# An antibody against a charged face of a bacterial lipoprotein

A surface rich in arginine, lysine and carboxylates poses a problem of exchange. Water already satisfies these groups, so a binder must replace each interaction it displaces. The target here, a bacterial periplasmic or secreted lipoprotein, spreads such groups across a helix, strands and loops.

Target sequence: MSISSREAIRKIEADGWYKAGQTGDHIHFKHPTKPGKATIPHPNKDLTIKTIRSIEKQTGVSLR

Starting antibody Fv: VH: EVQLVESGGGLVQPGGSLRLSCAASGFTSSNYEMHWVRQAPGKGLEWVASIVMSKGSSSYADSVKGRFTISADTSKNTAYLQMNSLRAEDTAVYYCAREDHGDLNSIGALHYWGQGTLVTVSS VL: DIQMTQSPSSLSASVGDRVTITCRASQSIRYYLAWYQQKPGKAPKLLIYSASTLQSGVPSRFSGSRSGTDFTLTISSLQPEDFATYYCQQYFTDFFTFGQGTKVEIK

Co-folded model of the target and the binder:
């Protein structure tokens, strides 16, 4: 079961995370009320389970 | 300067096969999506397939899934579209197009386009 | 599968007219909408991305707007070089879709 970076981005944006910067192919996100940042490698049509878990930990959003 | 050049179009019979190439130059990274978009004569644009060049992962439109295969050779900075089991409705100009890494919100919009290559599927 | 419904299919207008073209998404795509211009025999050219952001080098007479799932491309004062076909495109999902196009003819 895979999820693309595009799907991950859309899901965290639905939770209120917004694009705040980019380093190479890594897009950095912030949230107006949640601390820290989230980082999503894009484009990537098949995120690894490690990356998915990292984004979920950073954002509190389930990507499955 | 970014440039995309398609090649490989031509006349082919129904049921036949053809391989298109899209040679890219002027890009500094291969971690971009390359896209194929086609346009049947007198018709609109139809997205066909995409690939992340550096990773090889791909997506396909339902109309071509199972018949077309997109692939990449990063050493040549070239994407390919292998078209099998061709049908008359596949007759179109085939463009390759690429996303830009500029504005964060432009990722997904097709900034760069080749000139197109014509594929005609006819008896 | 996200359908993009574009209207009108064609229009005729005079130089200097304000022209509006609309595109409706079958579901929410937020602001992930681009507009392209295509002249006969040429590849499409990106005009607008993110629904309303003008691409570099595109004349300021072009603008885009969004209201929910309805998107509008406006040409504030039509010029002879604006004779072309215009397409909207969603890039919200990994499966891009285009509207069917709007042909703008100069009277």
């Amino acid at each position: 079961m895979s999820i693309s970076s595009r799907e991950a981005i859309r899901k965290i944006e639905a939770d209120g995370w917004y694009k705040a910067g980019q380093t190479g192919d890594h897009i950095h996100f912030k949230h107006p009320t949640k601390p820290g940042k989230a980082t999503i490698p894009h484009p990537n049509k098949d995120l690894t389970i490690k990356t998915i878990r990292s984004i979920e930990k950073q954002t509190g959003v389930s990507l499955r | 300067e970014v440039q995309l050049v398609e090649s490989g179009g031509g006349l082919v019979q129904p049921g036949g096969s053809l391989r298109l190439s899209c040679a890219a130059s002027g890009f500094t990274s291969s971690n971009y999506e390359m896209h194929w978009v086609r346009q049947a004569p007198g018709k609109g644009l139809e997205w066909v397939a995409s690939i992340v060049m550096s990773k090889g992962s791909s997506s396909y439109a339902d109309s071509v899934k199972g018949r077309f295969t997109i692939s990449a050779d990063t050493s040549k900075n070239t994407a390919y579209l292998q078209m099998n089991s061709l049908r008359a409705e596949d007759t179109a100009v085939y463009y390759c197009a690429r996303e830009d890494h500029g504005d964060l919100n432009s990722i997904g919009a097709l900034h760069y386009w080749g000139q197109g290559t014509l594929v005609t599927v006819s008896s | 599968d996200i359908q993009m419904t574009q209207s009108p299919s064609s229009l005729s207008a005079s130089v200097g007219d304000r022209v509006t073209i609309t595109c409706r998404a079958s579901q929410s795509i937020r602001y992930y909408l681009a507009w392209y211009q295509q002249k006969p025999g040429k590849a499409p050219k990106l005009l607008i991305y993110s629904a309303s952001t003008l691409q570099s080098g595109v004349p300021s007479r072009f603008s885009g707007s969004r209201s929910g799932t309805d998107f509008t491309l406006t040409i504030s004062s039509l010029q002879p070089e604006d004779f072309a076909t215009y397409y909207c495109q969603q890039y919200f999902t990994d499966f891009f879709t285009f509207g069917q196009g709007t042909k703008v003819e100069i009277k």

The heavy chain (HC) and light chain (LC) are numbered sequentially, without an antibody numbering scheme. Each step mutates the best design so far, the incumbent. All structures and binding effects described here are computed, not measured.

## The flanks of the site

Carrying HC Lys55 to Arg, in CDR-H2, the binder forms a stronger predicted interaction than the starting design. Both side chains rest against target Asn44, so local contacts do not explain the gain. Elsewhere, LC Tyr32 gains contacts with target Glu13 and Lys19, while HC Glu99 loses its salt bridge to target Arg6. This variant becomes the incumbent.

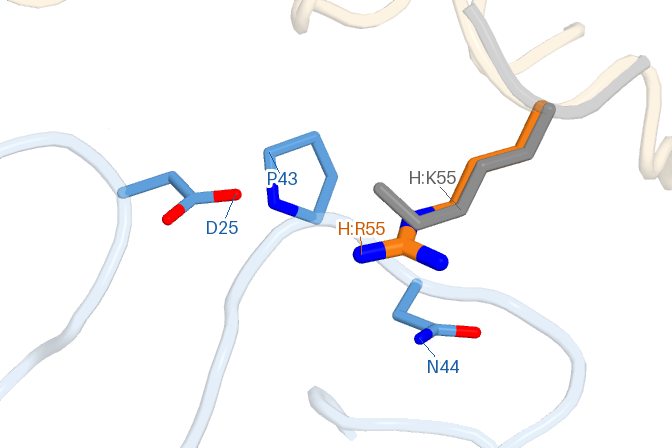
HC Lys55 to Arg near target Asp25, Pro43 and Asn44, with the old side chain gray, the new one orange and target residues blue. Here and below, any dashes link polar atoms that lie close in one sampled model; a bond that most other predictions lack is treated as absent in the text.

With HC Asn105 to Ser, in CDR-H3, the binder is predicted to underperform the incumbent. Asparagine has no steady contact in this model, and serine only grazes target Lys19. LC Tyr32 loses its new contacts, but others form elsewhere, leaving the cause unclear. Asn105 stays.

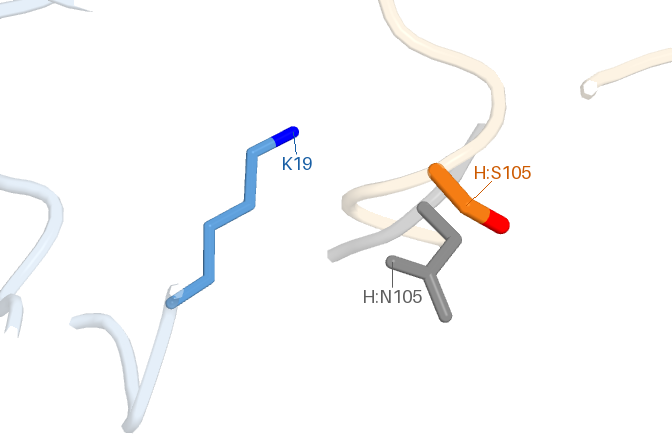
HC Asn105 to Ser beside target Lys19.

## Around Arg6 and Arg10

In the LC Phe92 to Asn variant, altered in CDR-L3, the predicted hold is weaker. Phenylalanine lies against target Arg10 and hydrogen-bonds to it through the backbone. Asparagine merely brushes Arg6 and Arg10, probably offering too little surface for the long arginine side chain. The mutation is dropped.

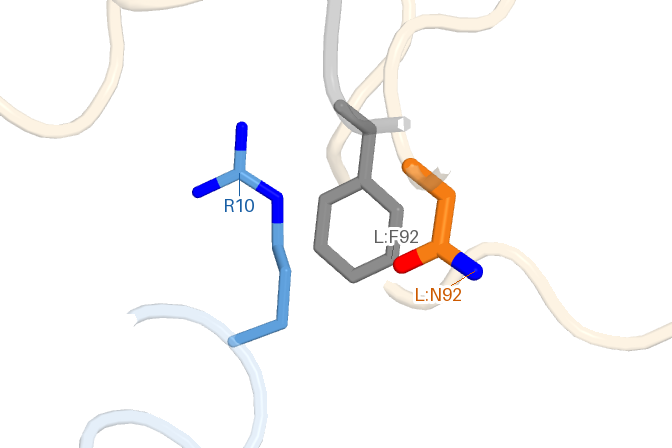
LC Phe92 to Asn beside target Arg10.

The computed effect of HC Gly108 to Asp, in CDR-H3, is favorable. Glycine hardly reaches target Arg6, whereas aspartate forms a salt bridge with it and a hydrogen bond to target His42. A carboxylate beside these donors apparently outweighs the packing that HC Leu104 loses on the target. The mutation joins the incumbent.

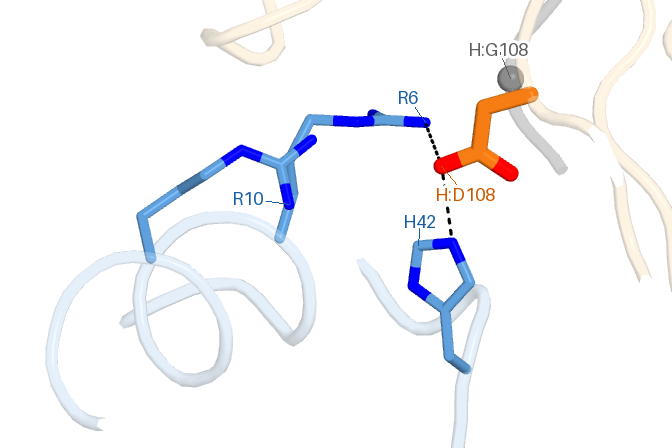
HC Gly108 to Asp among target Arg6, Arg10 and His42.

Carrying LC Phe92 to Leu, the binder makes a weaker predicted interaction than the incumbent. Leucine keeps both the packing and the backbone bond to target Arg10, though LC Tyr32 loses its hydrogen bond to that residue. A flat ring may suit the guanidinium group better than a branched chain. Phe92 stays.

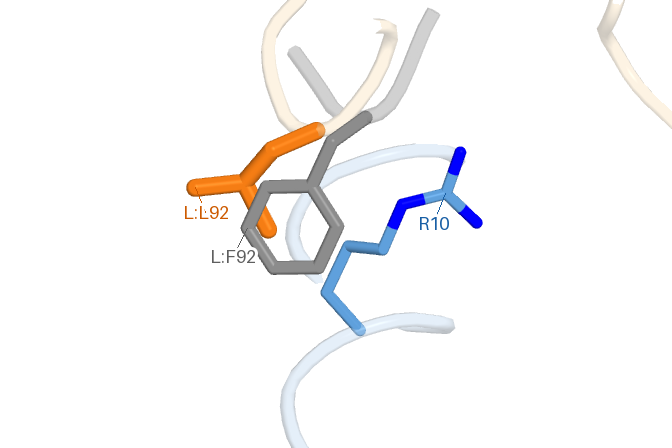
LC Phe92 to Leu beside target Arg10.

## The HC surface facing Pro43 and Lys45

With HC Val52 to Phe, in CDR-H2, the binder is expected to fall far short of the incumbent. Valine nestles against target Pro43 and Lys45, while the variant yields no reliable bound structure. The ring is probably too large for this space, and valine is retained.

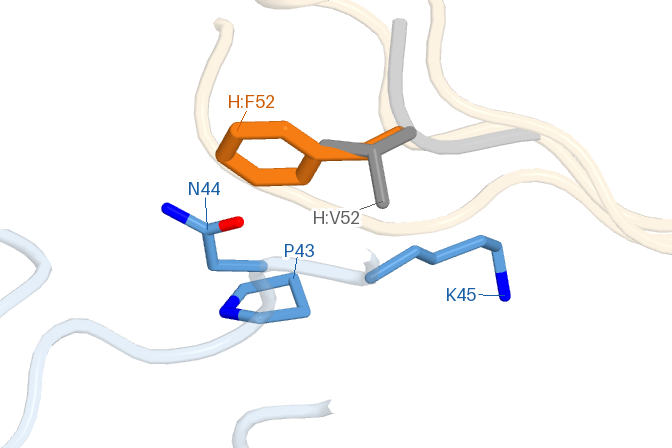
HC Val52 to Phe near target Pro43, Asn44 and Lys45.

In the HC Glu33 to Gln variant, altered in CDR-H1, the predicted hold is far weaker. Glutamate forms salt bridges with both target Arg6 and Lys45 and touches Pro43. With glutamine, the complex cannot be modelled confidently. Since the two side chains are similar in shape, the charge is the likely requirement. Glu33 stays.

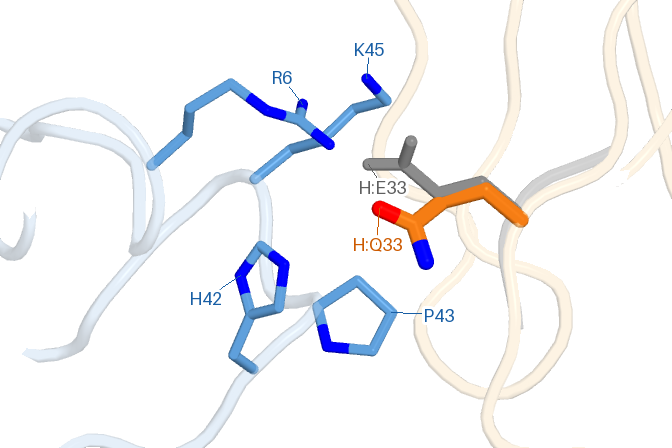
HC Glu33 to Gln, laid onto the earlier design's pose, with target Arg6, His42, Pro43 and Lys45.

## CDR-L3 along the helix

The computed effect of LC Phe92 to Arg is roughly neutral. Arginine preserves the packing and backbone bond to target Arg10 and adds a salt bridge to target Glu7. It also puts a positive charge beside Arg10, and LC Tyr32 again loses its bond there. Gains and costs seem to cancel, so the incumbent stands.

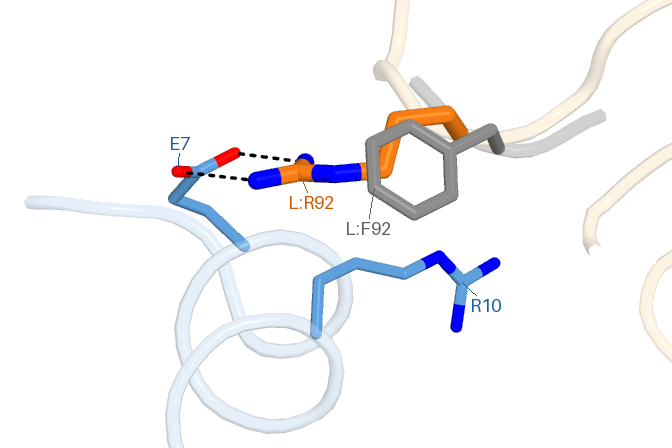
LC Phe92 to Arg with target Glu7 and Arg10.

Carrying LC Asp94 to Tyr, also in CDR-L3, the binder forms a far weaker predicted interaction. Aspartate hydrogen-bonds to target Ser4 and makes a salt bridge with Arg6, despite the nearby negative charge of Glu7. Tyrosine gives no dependable pose, plausibly because it removes the charge and adds bulk. It is discarded.

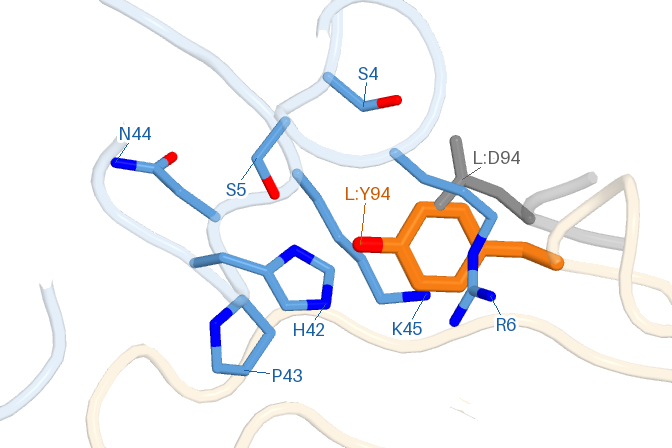
LC Asp94 to Tyr near target Ser4, Arg6 and the loop from His42 to Lys45.

## Between Asp25 and Asn44

With HC Arg55 to Met, the binder is predicted to underperform the incumbent by a wide margin. In the incumbent's model, arginine now forms a salt bridge with target Asp25 while resting on Asn44. Methionine is long and flexible but uncharged, and no convincing complex emerges. Arg55 stays.

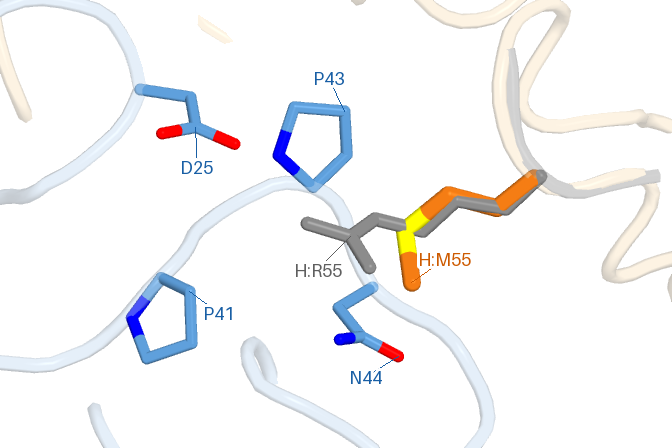
HC Arg55 to Met, laid onto the earlier design's pose, near target Asp25, Pro43 and Asn44.

In the HC Arg55 to Phe variant, the predicted hold is far weaker. The ring cannot replace the salt bridge to target Asp25, and the binder's placement is again uncertain. Both lysine and arginine support a modelled complex, which suggests that this position needs positive charge, with arginine fitting better. The incumbent stands.

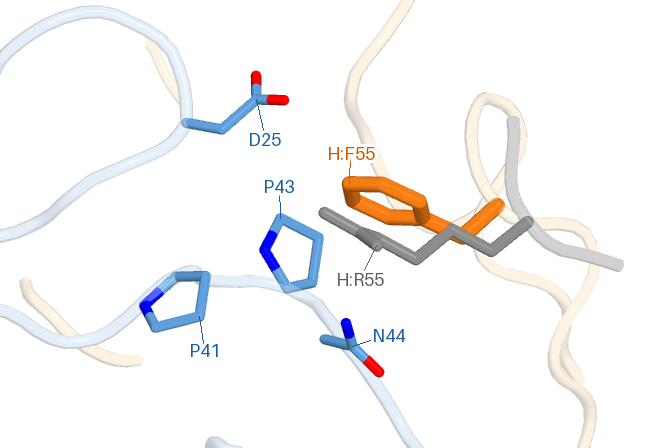
HC Arg55 to Phe near target Asp25, Pro43 and Asn44.

## The LC loops opposite the helix

The computed effect of LC Tyr32 to Phe, in CDR-L1, is strongly unfavorable. Phenylalanine still lies against target Arg10, but tyrosine's hydrogen bonds to Arg10 and Glu13 are gone. A hydroxyl can both donate and accept, which probably suits this oppositely charged pair. Tyr32 is retained.

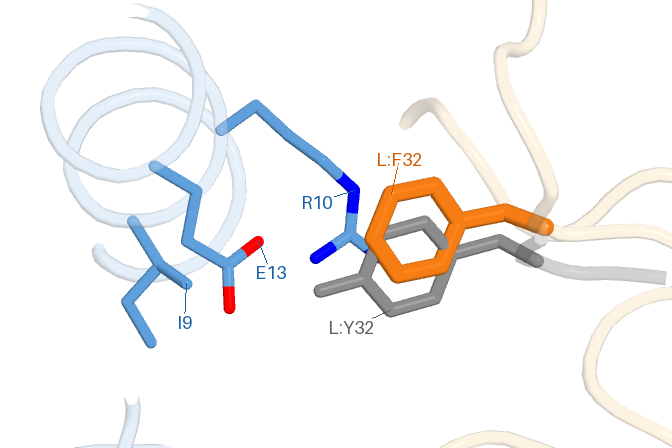
LC Tyr32 to Phe beside target Ile9, Arg10 and Glu13.

Carrying LC Tyr91 to Glu, in CDR-L3, the binder roughly matches the incumbent's predicted interaction. Either residue bonds to target Arg10 through its backbone, which may explain the tolerance. HC Asp108 gains a salt bridge to Arg10 without evident net benefit, and the mutation is not adopted.

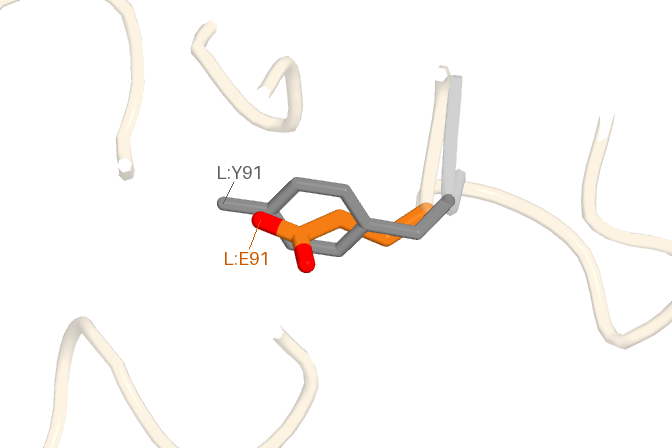
LC Tyr91 to Glu, with no target residue close enough to be drawn.

With LC Asp94 to Trp, the binder is expected to perform far below the incumbent. The carboxylate that engages target Ser4 and Arg6 is removed, and no trustworthy pose results. As with tyrosine, lost charge and added size cannot be separated. Asp94 stays.

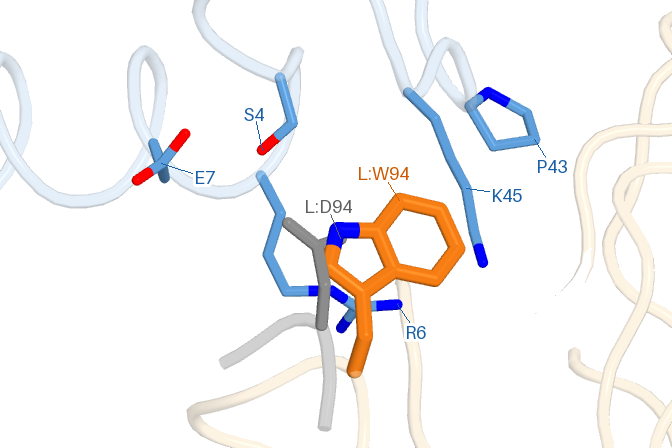
LC Asp94 to Trp near target Ser4, Arg6, Glu7 and Lys45.

## Polar groups across the interface

In the HC Ser57 to Asn variant, altered in CDR-H2, the predicted hold is stronger. Serine simply leans on target Lys45. Asparagine keeps that contact and adds hydrogen bonds to target Asn44 and the Lys45 backbone, so its longer reach and amide group probably account for the gain. This variant becomes the incumbent.

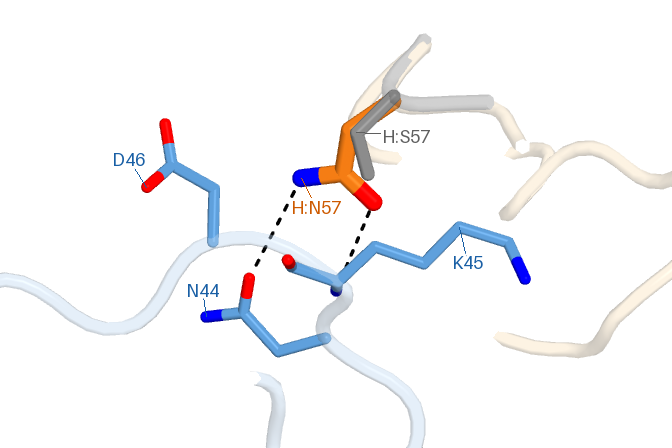
HC Ser57 to Asn beside target Asn44, Lys45 and Asp46.

The computed effect of LC Tyr32 to Phe, repeated on this new incumbent, is strongly unfavorable. Tyrosine here packs against and hydrogen-bonds to both target Arg10 and Glu13. Without its hydroxyl, no reliable complex is found, so the added CDR-H2 bonds apparently cannot compensate. Tyr32 stays.

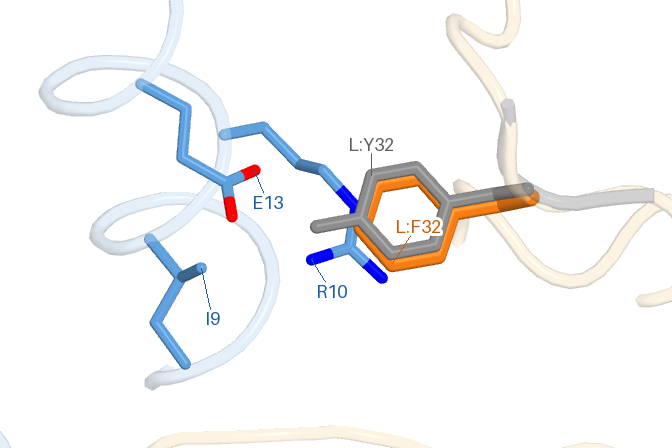
LC Tyr32 to Phe, laid onto the earlier design's pose, with target Ile9, Arg10 and Glu13.

Carrying HC Asn105 to Gln, the binder forms a predicted interaction about equal to the incumbent's. Asparagine now hydrogen-bonds to target Lys19, whereas glutamine only skims Lys19 and Gln22. That bond seems dispensable, and the contacts do not explain why glutamine is tolerated when serine was not. Asn105 remains.

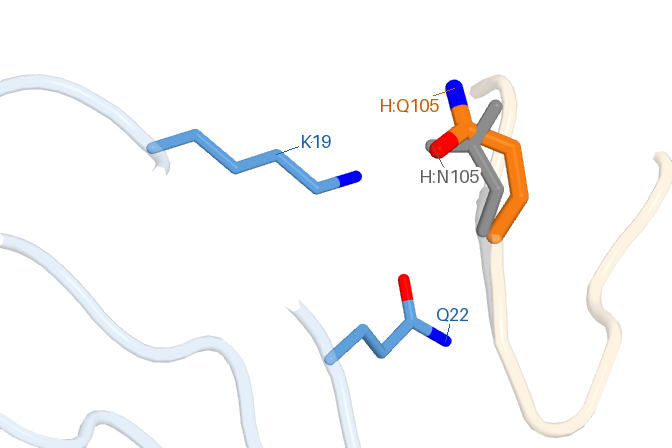
HC Asn105 to Gln near target Lys19 and Gln22.

## The assembled interface

The best design combines HC Lys55 to Arg, Ser57 to Asn and Gly108 to Asp. Its interface is modelled with confidence, and it is predicted to bind far better than the starting design.

Final sequence: VH: EVQLVESGGGLVQPGGSLRLSCAASGFTSSNYEMHWVRQAPGKGLEWVASIVMSRGNSSYADSVKGRFTISADTSKNTAYLQMNSLRAEDTAVYYCAREDHGDLNSIDALHYWGQGTLVTVSS VL: DIQMTQSPSSLSASVGDRVTITCRASQSIRYYLAWYQQKPGKAPKLLIYSASTLQSGVPSRFSGSRSGTDFTLTISSLQPEDFATYYCQQYFTDFFTFGQGTKVEIK

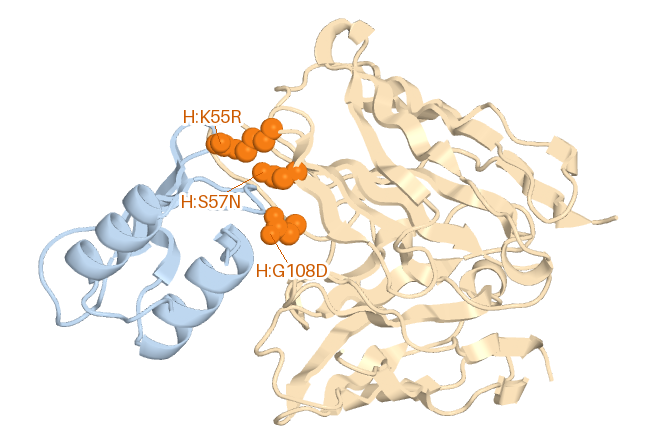
The whole final complex, with the target pale blue, the binder pale orange and side chains that differ from the start as orange spheres.

The predictions favor carboxylates around target Arg6: HC Glu33, which also reaches Lys45, HC Asp108, which also reaches His42, and LC Asp94. Target Arg10 and Glu13 call for the hydroxyl of LC Tyr32, with a broad side chain such as LC Phe92 alongside Arg10. Target Asp25 and the Pro43 to Lys45 loop are best served by arginine at HC 55, a compact valine at HC 52 and an amide at HC 57.

LC 91 appears tolerant, and HC 105 accepts either amide, though serine fares worse. The predictions weigh against neutralizing HC 33 or 55, placing large rings at HC 52 or LC 94, putting asparagine or leucine at LC 92, and removing the hydroxyl of LC Tyr32.